The target is a barstar (barnase inhibitor) domain-containing protein from Actinomycetes.

Target sequence: MGTTEQAVEQARSAGAYAHVIDGSELVSKRTMLDAIAAQLSFPEWAGRNLDALYDCLIDLSWLPRGEHVLVWSNHRVLAEHDPKAYRGIGSVLVAAAQESGERVFRAVCTTD

Starting nanobody, numbered sequentially along the chain: EVQLVESGGGLVQAGGSLRLSCVASGIKLENSFLAWYRQPPGNERDWVATIFGDYTRYADSVKGRFTVSRDNAKNTLYLQMNSLEPEDTATYYCWDYNGGIWGQGTLVTVSS

Computed backbone of the complex, before any changes:
């Protein structure tokens, strides 16, 4: 079982909704923001920037009530190609995961 | 099942050092979104440090003194604590954001 599959199984067995993005082609801030927005069904009006990402991740009111785990496979692709974006995205994911509410955001990164 | 087991706590003099360990079973920590928290006696749990992929972040109160790291071969998260102060006295917990799982904690007492 690959590490991405294990992360998805763990999230689902804990009762969370697992949302997988394939990081193998995510080489920039824009491509990463686009992938997250698509996978988590962000509203069409949501901006493509780190502030908007944070605001959406602590909201999630358009998704079912409960815990939502973003599973970011091949995460080091972004780290290698756009290290500034990697730090910025990481900072927002960490900050959003510390919030509480009816929709709780979590994240995991995997290497396969 | 996923388990996190902290160890390495104990009594130490102010200015001293300790290294805490958090050993995981049932999950590969190399792909996990992990944090150290601490709970001072009679207080709430406070965030200490986070590791997410290659991204690390520290609370201002421990920055420069504490270092979080991971040993993938041993499936172990570490917290290296240097220049310890009495205010660092707490039970230290590791936390897996993906699974929503706490360890049992390890007590650190820093005497003046």

Every structure and binding outcome described here comes from computation, and none from experiment.

What does N31→D + F52→I + Y55→D + N98→F do to the nanobody? The mutant scores below the starting design, which remains the running best. The binder's F52 originally nestles against target W72, L93, A107, V108 and C109, while its Y55 lies along target G90, S91 and V94. Losing both rings plausibly costs hydrophobic contact, but the mutant cannot be placed reliably on the target, so its new contacts are unknown.

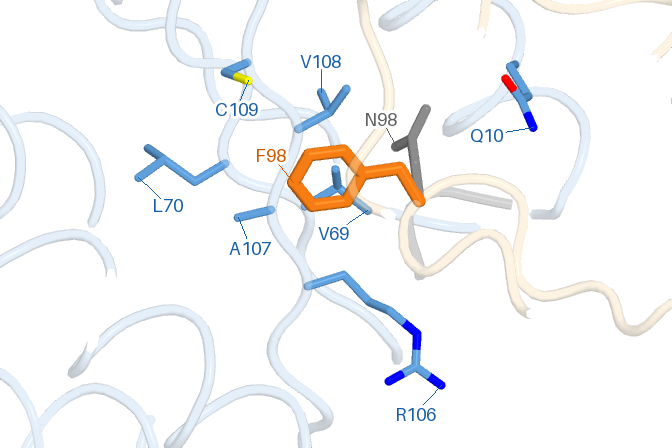
Binder N98→F is overlaid on the earlier pose near target Q10, R106 and V108, with the old side chain gray, the new one orange and target residues blue. Throughout, dashed lines are the polar contacts of just the one model drawn; the text counts only contacts that most of the models share.

How does T50→V + D54→H + Y55→L fare? Predicted affinity decreases. In the running best, binder D54 forms a salt bridge with target R76, and binder T50 rests against target V94. Histidine is mostly neutral and would be a poor partner for arginine, though the mutant's pose is uncertain and the other mutations may contribute.

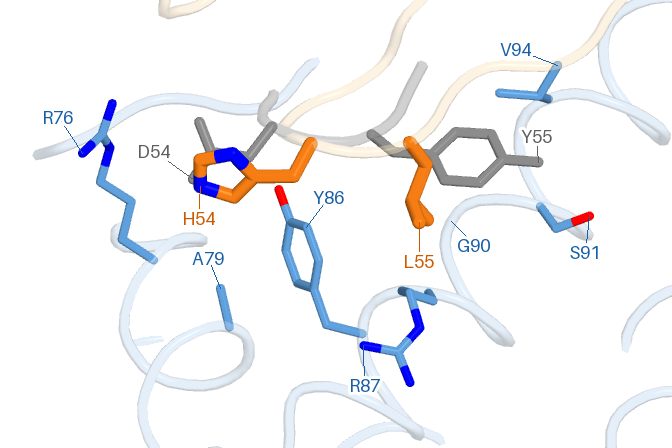
Binder Y55→L + D54→H is shown with target R76, Y86, G90 and V94.

What happens with F33→L + G53→M + D54→L + Y55→R? The modelled interaction gets weaker, and no dependable pose emerges. Binder F33 had covered target L93, V94, A97 and A107. Besides removing that ring, the mutant gives up the acid facing target R76 and adds a positive charge next door, probably a poor match for an arginine-bearing surface.

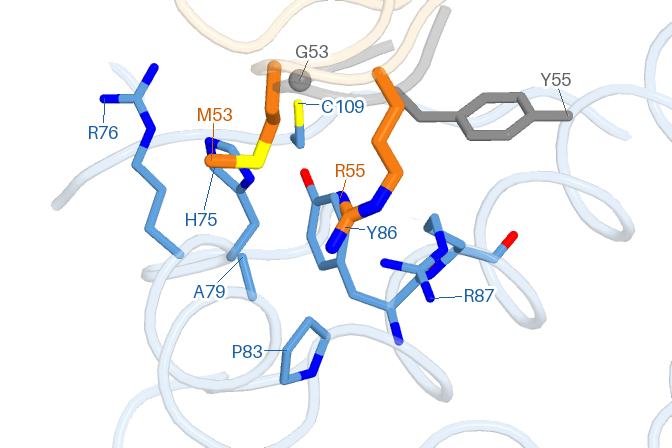
Binder Y55→R + G53→M is laid onto the earlier pose beside target H75, R76, Y86 and R87.

Where does S32→G + F52→V stand? It underperforms the running best in silico. Binder S32 only grazes target V108 and C109, so the likelier cause is valine's inability to fill the space of the F52 ring. Glycine could also loosen CDR1, and without a trustworthy pose the two effects cannot be separated.

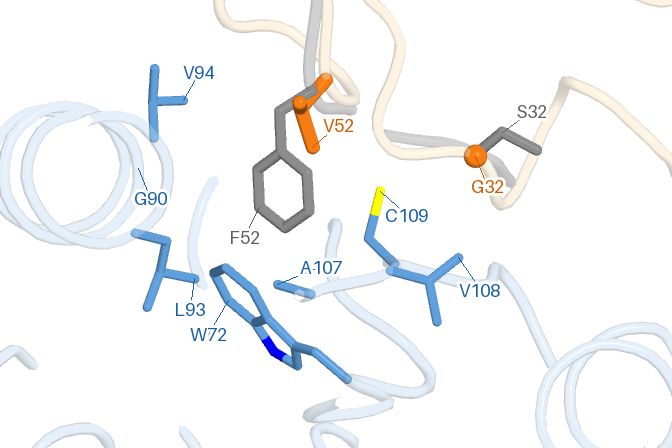
Binder F52→V + S32→G appears on the earlier pose with target W72, L93, V108 and C109.

What comes of F52→I + Y55→S + Y97→D? The combination is predicted to diminish binding. Binder Y97 had a backbone hydrogen bond with target R106, and whether aspartate keeps it is unknown because the mutant's placement is unclear. Stripping out three aromatic side chains presumably leaves much less surface to bury.

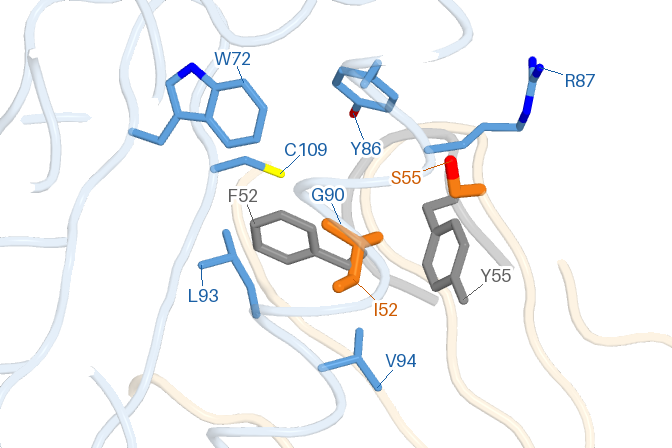
Binder F52→I + Y55→S is superimposed on the earlier pose near target W72, G90, L93 and V94.

How does F52→L + Y55→R + N98→W compare? It scores below the running best. Binder N98 had hydrogen-bonded to target Q10 and leaned on target V108. A large ring there evidently does not offset the other mutations, which remove both CDR2 rings, although the modelled complex is too uncertain to show why.

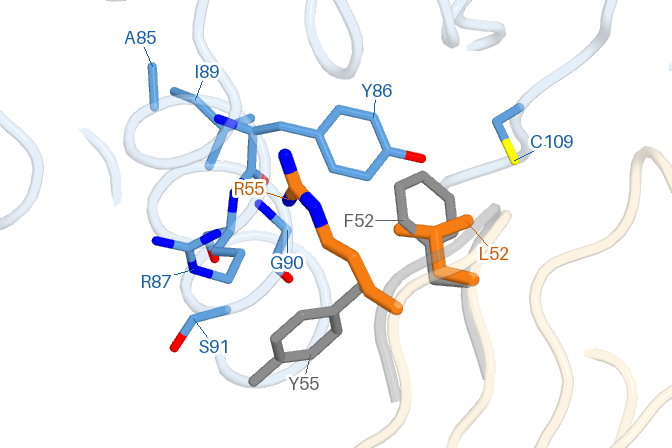
Binder F52→L + Y55→R is set on the earlier pose among target Y86, R87, G90 and C109.

What is the effect of N31→D + F52→I + Y97→D + N98→F? Predicted affinity falls, with no well-defined pose. Binder N31 had made hydrogen bonds to target T3 and the backbone of target T111, and aspartate lacks asparagine's side-chain donor. Binder Y55 is untouched here, so keeping that ring alone does not protect against these mutations.

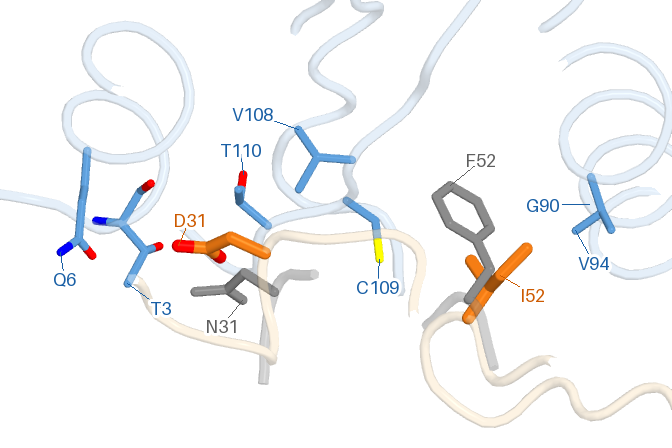
Binder F52→I + N31→D is overlaid on the earlier pose with target T3, V94, V108 and T110.

What about I27→L + D54→T + G99→A? This mutant underperforms in silico, leaving the starting design as the running best. Binder I27 and G99 only brush the target around Q10. That makes the loss of the salt bridge to target R76 the leading suspect, though there is no reliable structure to check it against.

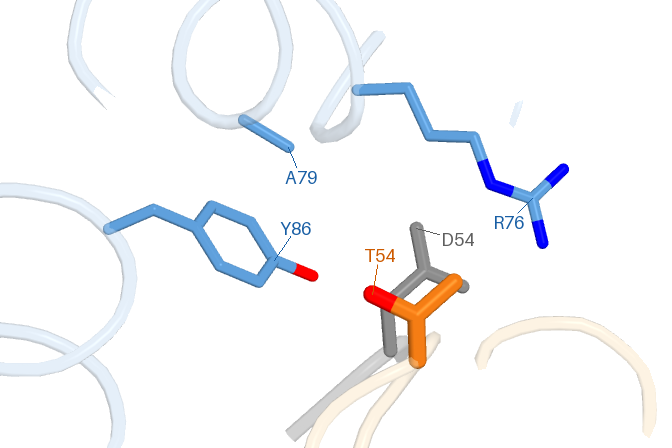
Binder D54→T is placed on the earlier pose next to target R76, A79 and Y86.

What does F33→I + T50→I + D54→E bring? Predicted affinity increases greatly, and this mutant becomes the running best. Binder E54 keeps the salt bridge to target R76 and the backbone hydrogen bond to target Y86, and now also presses against Y86. Glutamate's extra methylene may provide that contact while preserving the charge.

Binder I33 retains only target V94 from the patch that phenylalanine covered, and binder I50 meets V94 as threonine did. Binder N98 also loses its contact with target V108. The glutamate is an appealing explanation, but it is not tested alone, and the contacts hardly account for so large a gain.

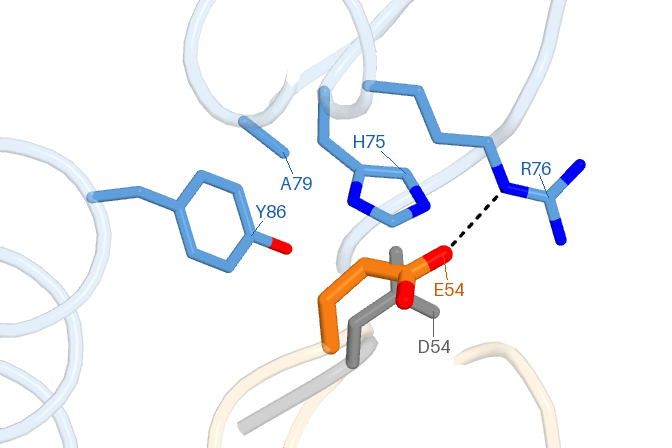
Binder D54→E is shown with target H75, R76, A79 and Y86.

How does S32→D + I50→T play out? The modelled interaction gets stronger, and both mutations are carried forward. Binder D32 lightly touches target V108, where serine had no lasting contact, and the restored T50 still sits against target V94. Elsewhere, binder Y97 gains a hydrogen bond to target Q98, while binder N98 loses one to the backbone of target A107. These small shifts give no clear cause, but the earlier gain evidently survives without isoleucine at position 50.

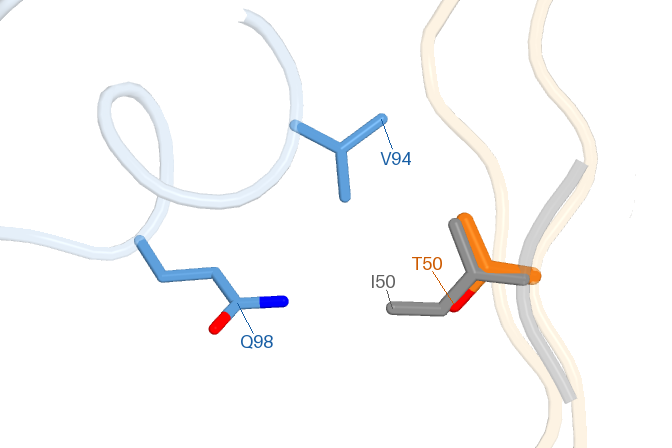
Binder I50→T is drawn beside target V94 and Q98.

What follows from E30→Y + N31→D + N98→Y? The mutant scores far below the running best and cannot be positioned with confidence. In the running best, binder N31 now lies against target C109, and their backbones share a hydrogen bond. Binder E30 and N98 make only glancing contacts, so a charge beside that backbone pairing is a plausible source of trouble.

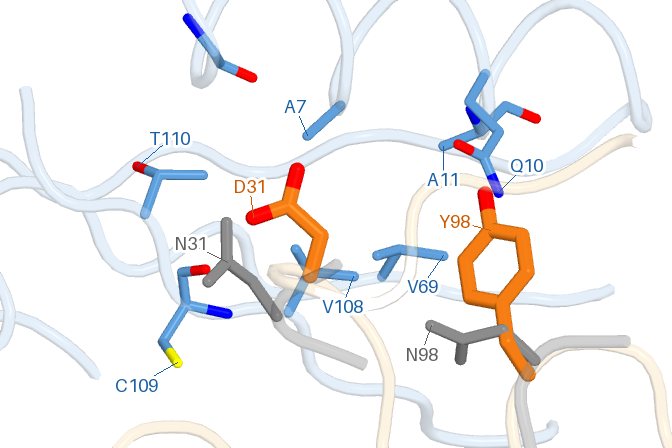
Binder N98→Y + N31→D is laid onto the earlier pose near target T3, Q10, V108 and C109.

What does N31→D + G100→Q do? Predicted affinity decreases sharply. Binder G100 has no persistent contact with the target, which again directs suspicion toward position 31. Aspartate may be costly to pull out of water beside target C109, although the mutant yields no settled pose to support this.

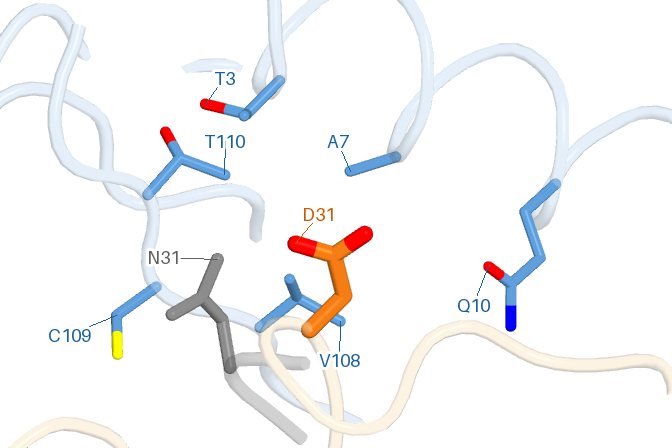
Binder N31→D appears on the earlier pose with target T3, A7, V108 and C109.

How does K28→Q + I33→K + E54→Q + Y55→P perform? The modelled interaction gets much weaker, and the new contacts cannot be determined. Lysine puts a charge where binder I33 met target V94, and glutamine at 54 cannot form the salt bridge to target R76. Proline removes the ring lying along target R87, G90, S91 and V94 and constrains the loop. Any of these could be damaging.

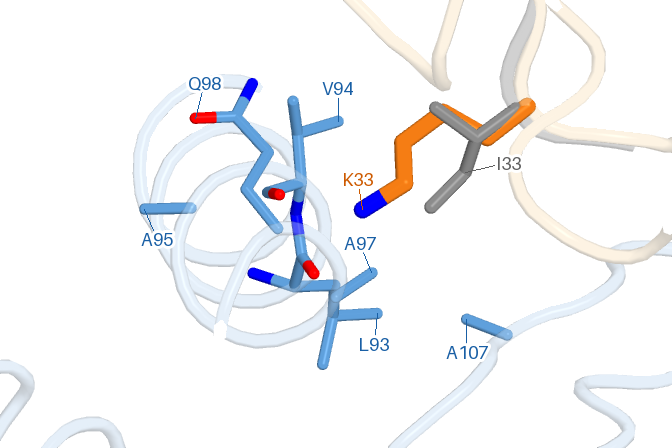
Binder I33→K is superimposed on the earlier pose by target L93, V94, A97 and Q98.

Where does E30→Y + N31→D land? It underperforms by a wide margin in silico, again without a credible pose. Binder N98 is unchanged, so the large drop seen with E30→Y + N31→D + N98→Y does not require tyrosine at 98. Binder E30 merely skims target T3, whereas binder N31 has the closer contact, with target C109.

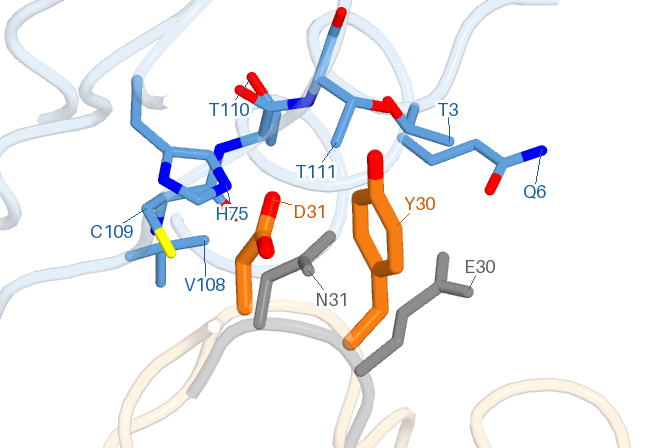
Binder N31→D + E30→Y is set on the earlier pose near target T3, Q6, C109 and T110.

And what of E30→Y + N98→Y? It scores below the running best and is not kept. Both positions had only faint contacts before. Binder Y30 now rests on target M1 and G2 and hydrogen-bonds to Q6 and the M1 backbone. Binder Y98 reaches target Q10, A11, V69 and R106, with a hydrogen bond to the A11 backbone.

Binder Y97 loses its hydrogen bond to target Q98, but the contacts do not otherwise explain the decline: touching more of the target need not improve a prediction. The drop is far larger when N31→D accompanies this pair, which implicates the aspartate in that setting.

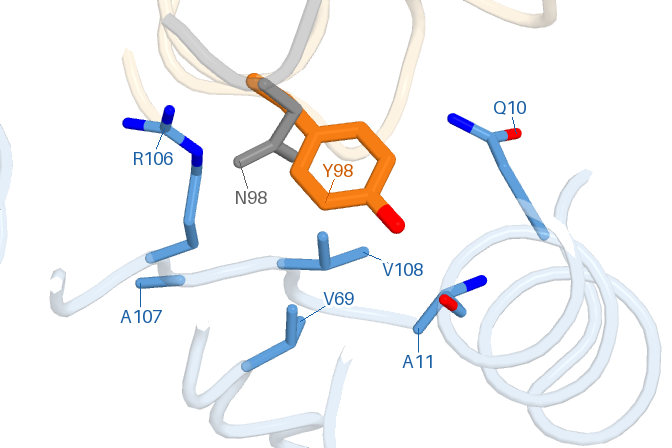
Binder N98→Y is shown among target Q10, A11, V69 and R106.

What results from N31→F + R57→N + G99→K + G100→Q? The set is predicted to boost binding and becomes the running best. Binder F31 keeps the backbone pairing with target C109 and spreads across target T3, Q6, A7, V108 and T110. This spot between a helix and a strand seems to suit a nonpolar ring, consistent with the poor showing of aspartate.

Binder position 57 still has no steady contact, while K99 and Q100 just reach target Q10 and R106, respectively. Binder N98 regains its hydrogen bond to the target's A107 backbone, and binder Y97 loses its own to target Q98. Phenylalanine is the most visible candidate for the gain, but no mutant isolates it.

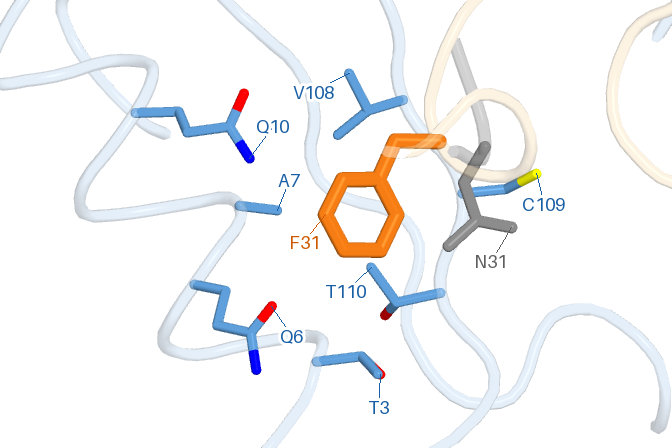
Binder N31→F is drawn with target T3, Q6, A7, V108, C109 and T110.

How does T50→A + G53→Y + Y55→N + Y97→L turn out? Predicted affinity decreases steeply. The mutations shrink the side chains at 50 and 55, which both met target V94, and remove the ring resting on target Q98. Tyrosine may also be too bulky for the place of binder G53, near target H75, Y86 and C109, but the pose is too doubtful to tell.

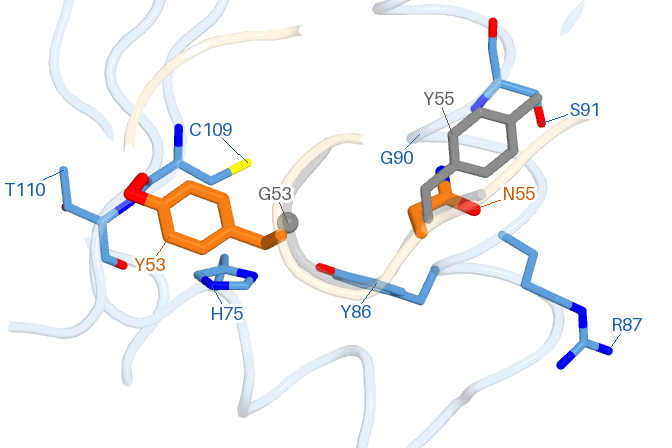
Binder Y55→N + G53→Y is shown beside target H75, Y86, R87, G90 and C109.

What happens with K28→H + G53→M? The mutant scores far below the running best and has no reliable placement. Binder K28 had been hydrogen-bonding to target Q6, which the shorter histidine may not reach. Every replacement of binder G53 accompanies a decline, suggesting that the turn needs glycine's small size or flexibility, though other mutations are always present.

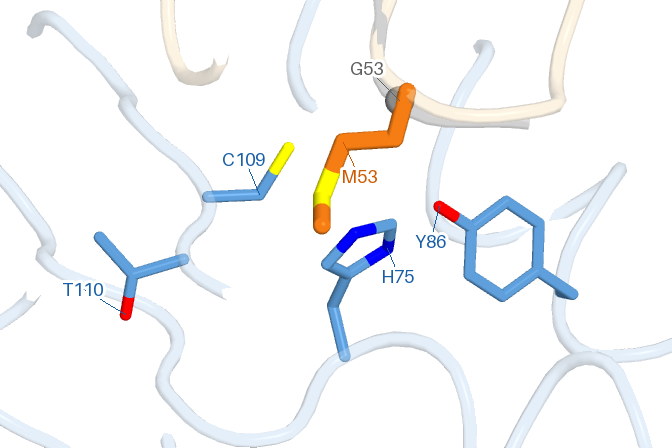
Binder G53→M is overlaid on the earlier pose near target H75, Y86, C109 and T110.

What is the outcome of F31→D + F52→I + E54→S? It is predicted to diminish binding severely. The mutant gives up both rings that meet target V108, along with the glutamate that pairs with target R76 and lies against A79 and Y86. Its own contacts cannot be established, but losing hydrophobic cover and a salt bridge together is a likely explanation, and the running best stands.

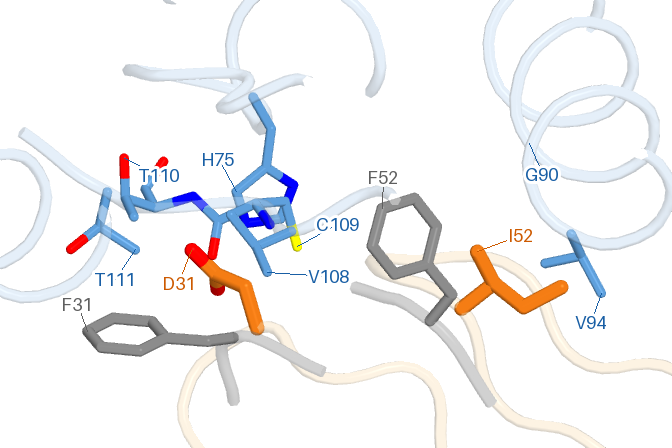
Binder F52→I + F31→D is laid onto the earlier pose with target V94, V108, C109 and T110.

The best design overall carries N31→F + S32→D + F33→I + D54→E + R57→N + G99→K + G100→Q, with position 50 back at threonine. It scores far above the starting nanobody, and its interface is predicted with confidence.

Final sequence: EVQLVESGGGLVQAGGSLRLSCVASGIKLEFDILAWYRQPPGNERDWVATIFGEYTNYADSVKGRFTVSRDNAKNTLYLQMNSLEPEDTATYYCWDYNKQIWGQGTLVTVSS

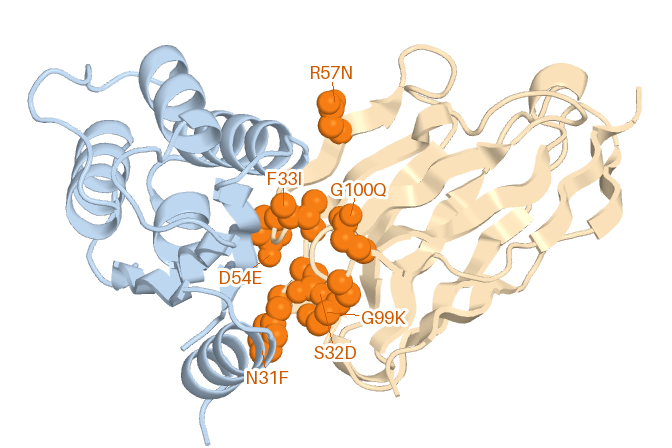
The whole final complex shows the target in pale blue and the binder in pale orange, with side chains that differ from the start as orange spheres.

For this target, the predictions favor a binder that combines aromatic rings with a well-placed acid. Binder F52 covers the hydrophobic patch of target W72, L93, V94 and A107 to C109, and binder Y55 lies along the target helix from R87 to V94. Binder F31 spans the target's first helix and the strand around V108, while its backbone pairs with target C109. At position 54 the predictions favor a negative charge facing target R76, with glutamate in the best design.

Around that core, modest uncharged side chains, binder I33 and T50, meet target V94. Binder K28, Y97 and N98 add contacts with target Q6, Q98 and the A107 backbone, respectively. The predictions disfavor mutants with aspartate at 31, non-aromatic residues at 52 or 55, bulk at 53 or no acid at 54, and they do not reward the extra contacts from tyrosines at 30 and 98. Because the mutations come in groups, these preferences are inferences from recurring patterns.